# Substitutions in a minibinder against a PaaI family thioesterase

The target is a PaaI family thioesterase from Eubacteriales.

Target sequence: MKQILPENRGIEDNLFNAICTRFDELHAHQTFGISLTYMGPGTVGMKMITGQEFTTVQTRLHGGVIAALLDTAMGQAVVSLGKVGTVTLDMSLNYLAPVFLGTELEAEGNVIHAGRSTAVTEANVYDNNGKLVATSRGTFFVTNKPDITGAS

Starting binder sequence: GKFPKSFKDKFTEEEREVIALKARGFAAMKDDLDDFANNPKTSAEDLKILEDDLQGVYNSTLSFLQENFGGAFDGVESYDDMLDLARVFS

Folding the sequences together gives this model.
């Protein structure tokens, strides 16, 4: 199944295409059903299609899945600046409303501050009616390597 | 510093990698914040916000180390101590 390309909001085309390809190749993104909707320098949109495999009691979506979407949106916002090898240092989140099976979630991630080796980001998750259901703020370490062991 | 270079020898290679990631991540954020603070265009309000974020990273890093390595990191009481760990595990 061919991916519909996300909207490019000002990233150089070759870099944009490479980032999108890498995003879709990651097994965690495939498992959670996360796809990009737009990407610009320091900003990203994505969606997640929910299924019964992600619910807990009856039809309530597991909060950990929402946390994964928030972390992905924040990390991808850093990657959209052309950074390589990001690692979450700290993340806080607030759950604002429950989410139930059948909800398509939309997330946005934005870099608030980017230093030489770190970035501070925020993310929001919305339900299909545009209601804010969760927020987060995080700090990322840029290793400039494809894996996290570059710090050792 | 508070920690000798031999301090890292108390840990397995896998443990050293995790400790290094956490301590060096804090050190990187501290360095970036120092650069930001030295920029003449930096507002006091923006600096305060990022200083609070740095404190959060320090607190979460210290909690991680204390919870996962017993009393080995009880001597970490300041940013300078955490920076010393980053040096030792570099």
């Amino acid at each position: 199944m061919k991916q519909i390309l996300p909207e490019n909001r000002g990233i150089e085309d070759n870099l944009f295409n490479a980032i999108c390809t890498r995003f879709d190749e990651l097994h965690a993104h495939q498992t959670f059903g996360i796809s990009l909707t737009y990407m610009g320098p320091g900003t990203v949109g994505m969606k997640m299609i929910t299924g019964q495999e992600f619910t807990t009691v009856q039809t309530r979506l597991h909060g950990g899945v929402i946390a994964a979407l928030l972390d992905t949106a924040m990390g991808q916002a850093v990657v959209s600046l052309g950074k390589v090898g990001t690692v979450t240092l700290d993340m806080s989140l607030n759950y604002l409303a429950p989410v139930f099976l059948g909800t398509e979630l939309e997330a946005e991630g934005n870099v608030i501050h980017a230093g030489r080796s770190t970035a501070v980001t925020e993310a929001n998750v919305y339900d299909n009616n545009g209601k804010l259901v969760a927020t987060s703020r995080g700090t990322f370490f840029v290793t400039n390597k494809p894996d996290i062991t570059g710090a050792s | 510093g508070k920690f000798p270079k031999s301090f890292k020898d108390k840990f397995t290679e896998e443990e050293r990698e995790v400790i290094a990631l956490k301590a060096r991540g804090f050190a990187a954020m501290k360095d970036d914040l120092d650069d930001f603070a030295n920029n003449p265009k930096t507002s006091a309000e923006d600096l305060k916000i990022l200083e609070d974020d740095l404190q959060g990273v320090y607190n979460s890093t210290l909690s991680f180390l204390q919870e996962n390595f017993g009393g080995a990191f009880d001597g970490v009481e300041s940013y300078d101590d955490m920076l010393d760990l980053a040096r030792v595990f570099s």

Every structure and binding outcome here comes from computer models, and none has been measured.

## F36A

F36, on the binder's second helix, rests against the target's H113. Is F36A an upgrade over the starting design?

No, it is predicted to be a sideways move. Alanine only grazes H113, while binder D53 gains a hydrogen bond to target T139. The ring seems dispensable, but the start remains the running best.

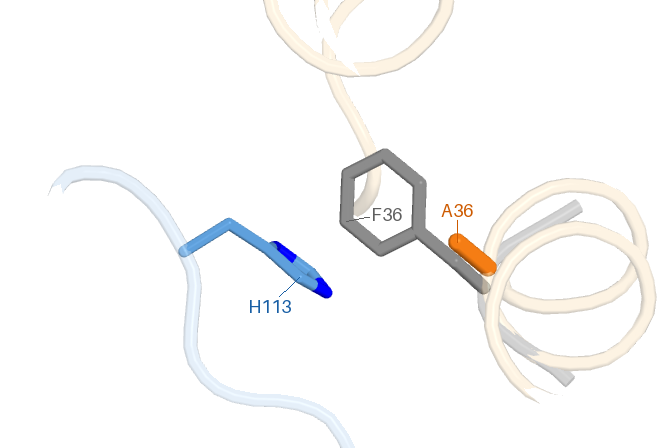
F36A beside target H113, with the old side chain in gray, the new one in orange and the target in blue. Here and below, any dashes link polar atoms that lie close in one sampled model; the text follows the consensus of the predictions, so the two can differ.

## L50A

Binder L50, on the third helix, also leans on target H113. Where does L50A stand relative to the running best?

Behind it in predicted binding. The mutant has no reliable modelled placement, though a reasonable inference is that alanine is too short to replace leucine's packing.

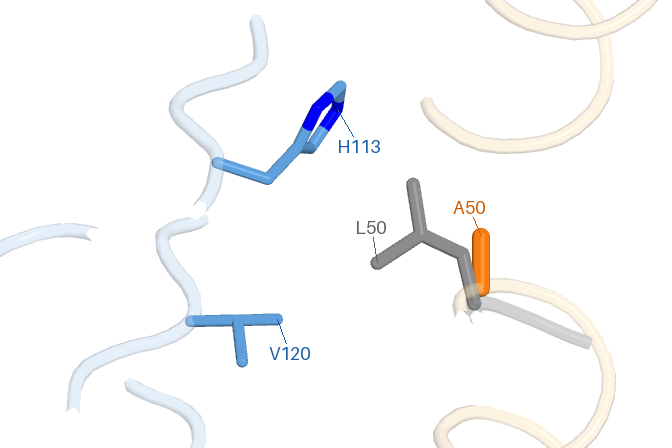
L50A laid onto the earlier design's pose, with target H113 and V120.

## A20L and D32G

On binder helix 2, A20 makes no lasting target contact. D32 nestles against the target's G115 and R116, and hydrogen bonds to T118 and the backbone of R116, S117 and T118. Does combining A20L with D32G do anything to binding?

Yes, it weakens predicted binding and leaves the complex uncertain. Glycine cannot replace a carboxylate that grips the target's loop, a likely cause, although neither substitution is tested alone.

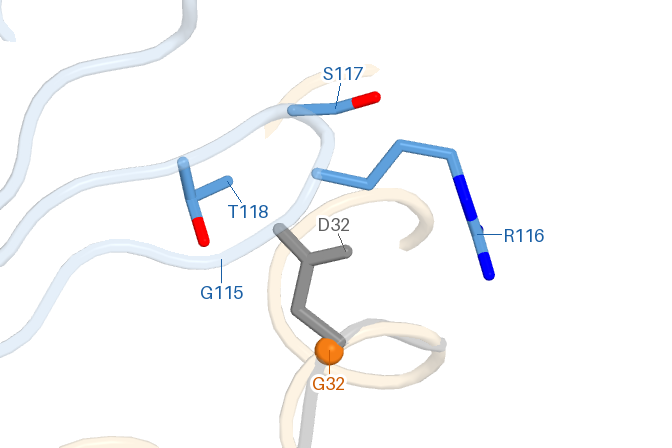
D32G laid onto the earlier design's pose, with target G115, R116, S117 and T118.

## D35G

One helical turn along, binder D35 forms a salt bridge with target R116. Is D35G an upgrade?

No, the models make it a sideways move, so D35 stays. Glycine loses the contact, but binder D31 pairs with R116 instead, which may cover the loss.

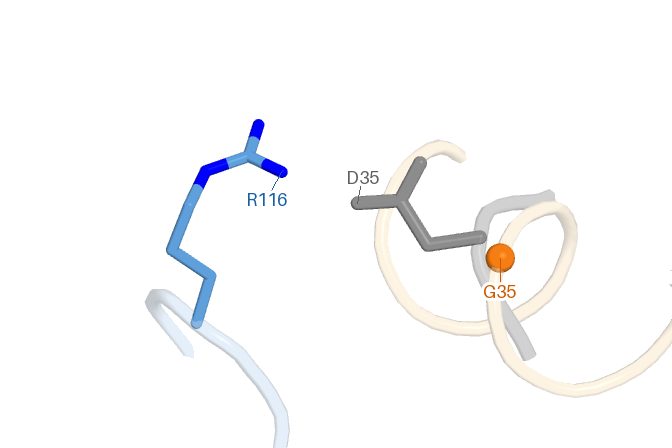
D35G beside target R116.

## D53S

D53, on binder helix 3, forms a salt bridge with target R137. How does D53S compare with the running best?

It is predicted to be far ahead, and becomes the running best. Serine packs against target V120, while binder F36 gains contact with target G115, and binder D46 with target H113. A small, uncharged residue probably fits beside the nonpolar valine better than a carboxylate, which is costly to shield from water.

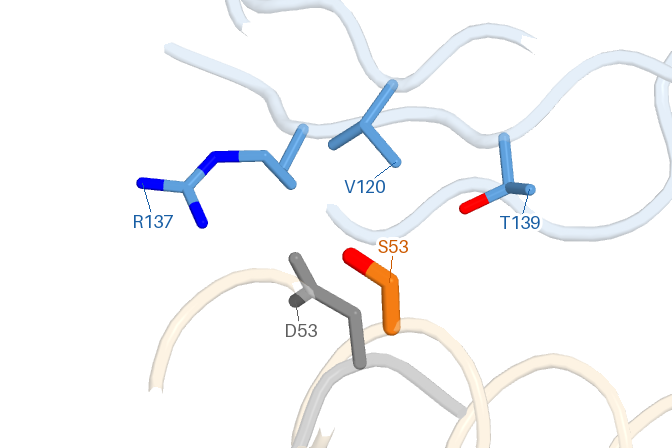
D53S with target V120, R137 and T139.

## A28Y

A28, on binder helix 2, sits against the ring of target F141. Does A28Y affect binding at all?

Yes, it is expected to weaken it. Tyrosine keeps F141 and also reaches target S117, so the contacts alone do not explain the decline. Its bulk may be awkward where a methyl group already fits.

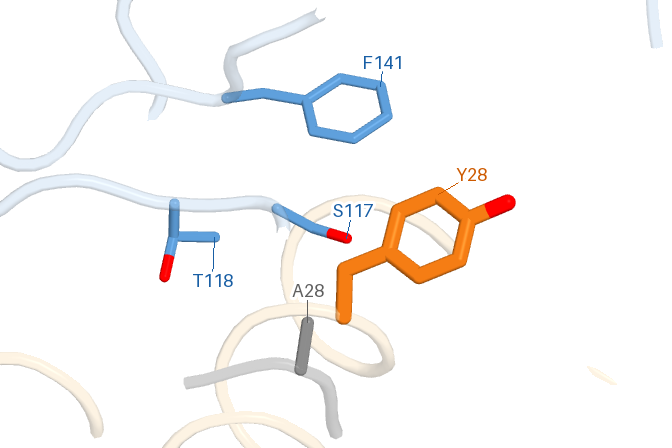
A28Y with target S117, T118 and F141.

## L50S

In the running best, binder L50 touches both H113 and V120 of the target. Is L50S an upgrade?

No, it is a large predicted downgrade, with no dependable bound arrangement. Like alanine, serine probably leaves leucine's space unfilled, and it is polar too.

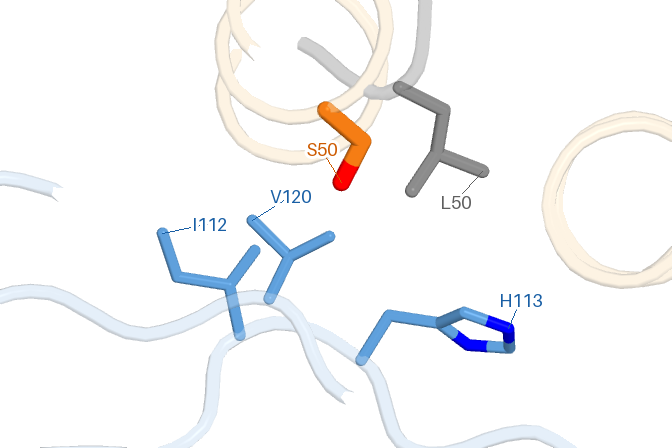
L50S with target I112, H113 and V120.

## D46L and G56Y

On binder helix 3, D46 rests on target H113 and G56 just brushes target D90. Where does a mutant with D46L and G56Y stand?

Far behind the running best, by prediction. Leucine only skims target I112, and tyrosine hardly engages D90. Binder R24 and F36 lose their packing on target F141 and G115 respectively, and binder S60 loses its hydrogen bond to D90. These scattered losses suggest a shifted binder, but cannot be pinned on either substitution.

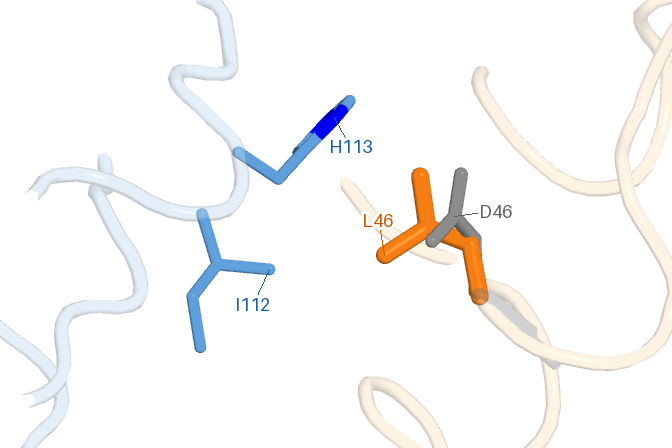
D46L with target I112 and H113.

## G25M and V57Y

G25, on binder helix 2, lightly touches target L89, T118 and F141. V57, on helix 3, packs against target L89, D90 and T139. Do G25M and V57Y together change binding?

Yes, they greatly weaken it in the models, which settle on no convincing complex. Either large side chain, or both, may overfill this close approach to the target's strands.

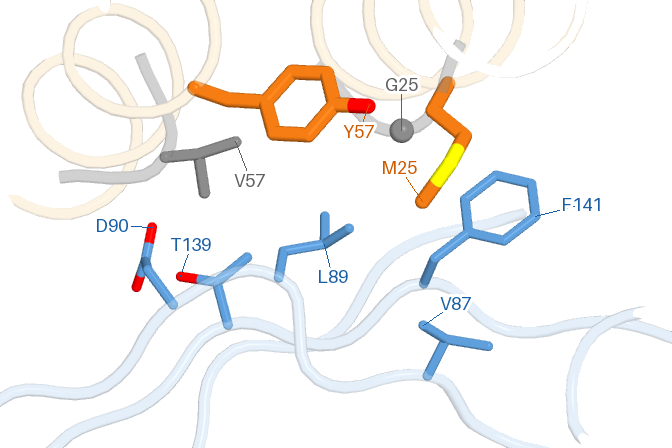
G25M and V57Y with target V87, L89, D90, T139 and F141.

## R24A

R24, on binder helix 2, lies against target F141. Is R24A an upgrade over the running best?

Yes, it is a predicted upgrade, carried forward alongside D53S. Alanine still contacts F141, so a methyl group may provide the useful packing without the cost of pinning down a long, charged side chain.

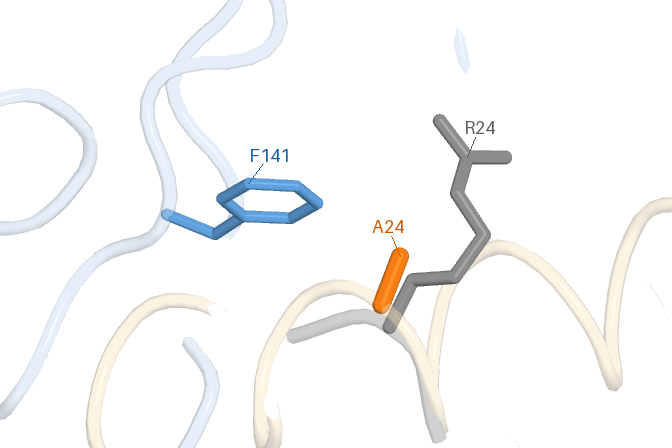
R24A beside target F141.

## D46E

Binder D46 sits against target H113. Where does D46E, which lengthens the acidic side chain, place the design?

Level with the running best in predicted binding, so it is not kept. Glutamate hydrogen bonds to H113, but its extra flexibility may offset any benefit.

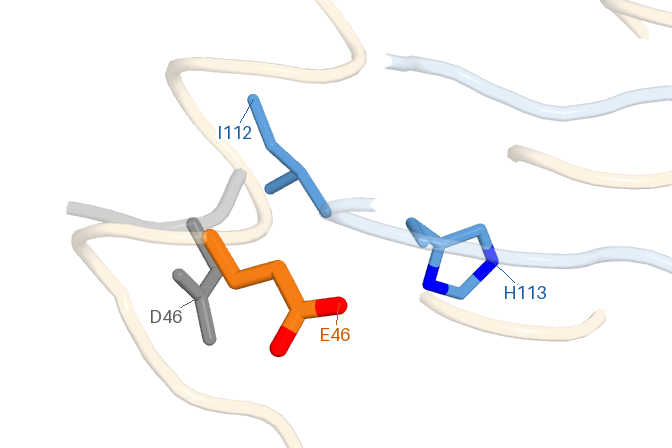
D46E with target I112 and H113.

## D35K

Binder D35 pairs with the positive charge of target R116. Does reversing its charge with D35K do anything to binding?

Yes, computed binding weakens. Lysine puts a second positive charge near R116. Since glycine was tolerated here, repulsion is a likelier cause than the missing salt bridge.

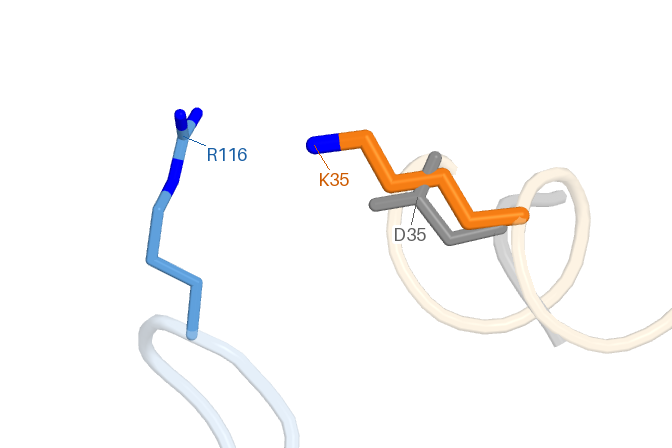
D35K beside target R116.

## G25P

Binder G25 lies within helix 2, just in reach of target L89, T118 and F141. Is G25P an upgrade?

No, the prediction is a steep downgrade, and the binder's placement becomes unclear. Proline lacks the backbone hydrogen that helices rely on, so it may distort the helix as well as crowd a tight spot.

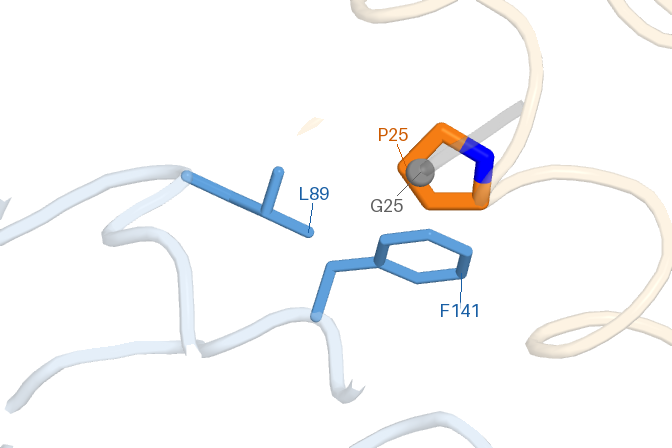
G25P with target L89 and F141.

## L50F

Binder L50 packs against target H113. Where does the larger, aromatic L50F stand?

Behind the running best, according to the models. Phenylalanine contacts target H113 and V120, but binder M29 loses its own contact with V120. With smaller residues also faring worse, this position appears to favor leucine's size and shape.

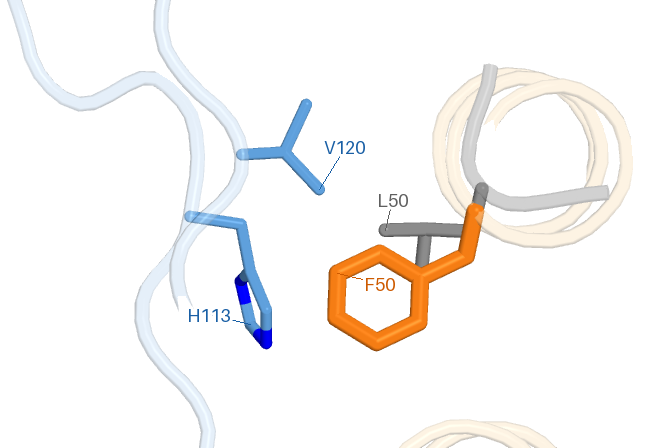
L50F with target H113 and V120.

## D46I and D52E

On binder helix 3, D46 touches target H113, while D52 has no consistent target partner. Do D46I and D52E together alter binding?

Yes, they strengthen predicted binding, and both join the running best. Isoleucine only brushes target I112 and H113, while glutamate forms a salt bridge with target R137. Binder I49 also gains packing against R137, and binder L50 against target V120. Glutamate's longer reach plausibly helps, but no mutant separates the two contributions.

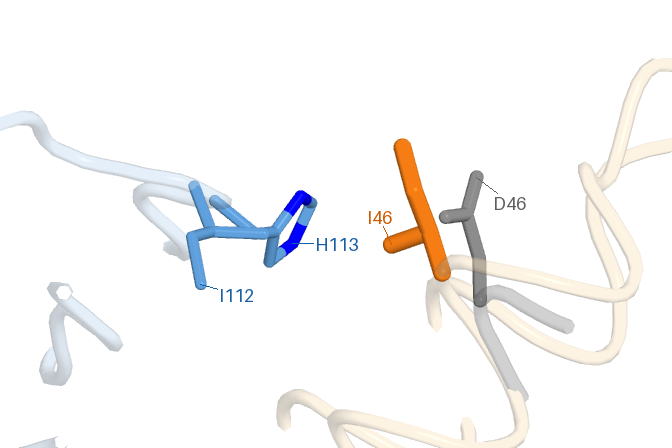
D46I with target I112 and H113.

## I49V and L50E

Binder I49 rests on target I112 and R137, and its neighbor L50 on target H113 and V120. Is I49V with L50E an upgrade?

No, it is a major downgrade in the predictions. Both new side chains make only glancing contacts. Binder F36 picks up target G115 and binder I46 settles on H113, but binder M29 loses V120 and binder E52 loses its salt bridge to R137. A charge in leucine's nonpolar seat is a likely problem, though the shorter valine may contribute.

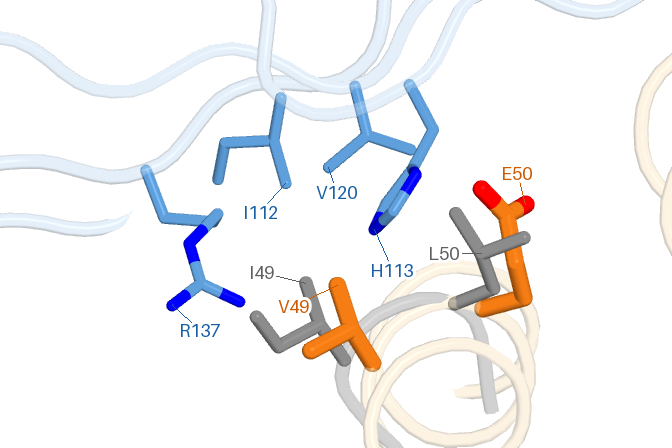
I49V and L50E with target I112, H113, V120 and R137.

## S53F

Binder S53 tucks against target V120. Where does S53F stand relative to the running best?

Far behind in predicted binding, with no trustworthy docking arrangement. A phenyl ring probably cannot fit the space that serine occupies.

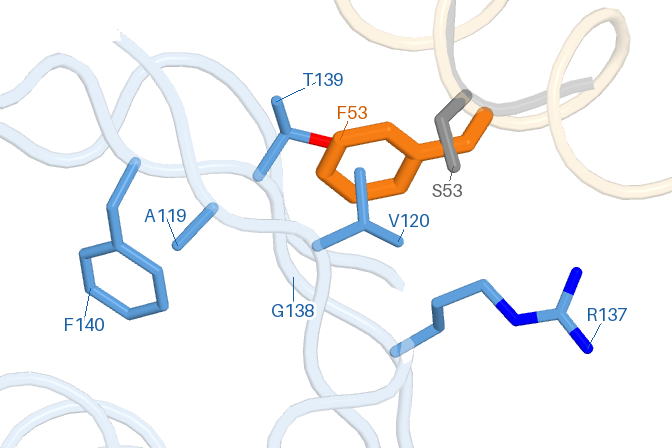
S53F laid onto the earlier design's pose, with target A119, V120, R137, G138, T139 and F140.

## R24A, D46I, D52E and D53S together

The best design overall carries these four substitutions. It is predicted to bind far better than the start, and its interface is modelled with confidence.

Its sequence: GKFPKSFKDKFTEEEREVIALKAAGFAAMKDDLDDFANNPKTSAEILKILEESLQGVYNSTLSFLQENFGGAFDGVESYDDMLDLARVFS

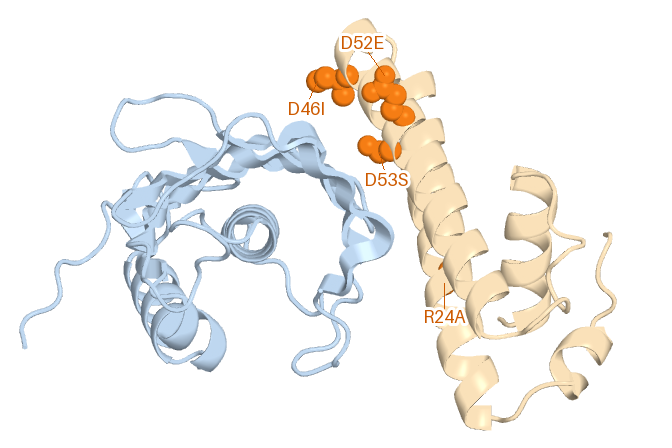
The whole complex, with the target in pale blue, the binder in pale orange and the side chains changed from the start as orange spheres.

## What this target wants from a binder

The predictions favor two helices packed closely against the target's strands. On binder helix 2, L21, A24 and A28 cover target F141, with alanine preferred to arginine at 24 and to tyrosine at 28. Binder M29 spans target T118, V120 and T139. On helix 3, the models favor a small, uncharged serine at 53 against target V120, and a medium-sized, nonpolar leucine at 50 against target H113 and V120. Binder I49 and V57 extend this nonpolar surface, though neither is varied alone.

Polar contacts complete the modelled interface. Binder D32 grips the target backbone from R116 to T118, binder E52 pairs with target R137, and binder S60 hydrogen bonds to target D90. The binder's F36 ring and D35 salt bridge appear less important.

The predictions argue against proline at binder position 25, lysine at 35 near target R116, aspartate or a bulky ring at 53, and shrinking or enlarging L50. Paired substitutions also suggest caution about removing D32, placing a charge at 50, or adding bulk at 25, 56 and 57.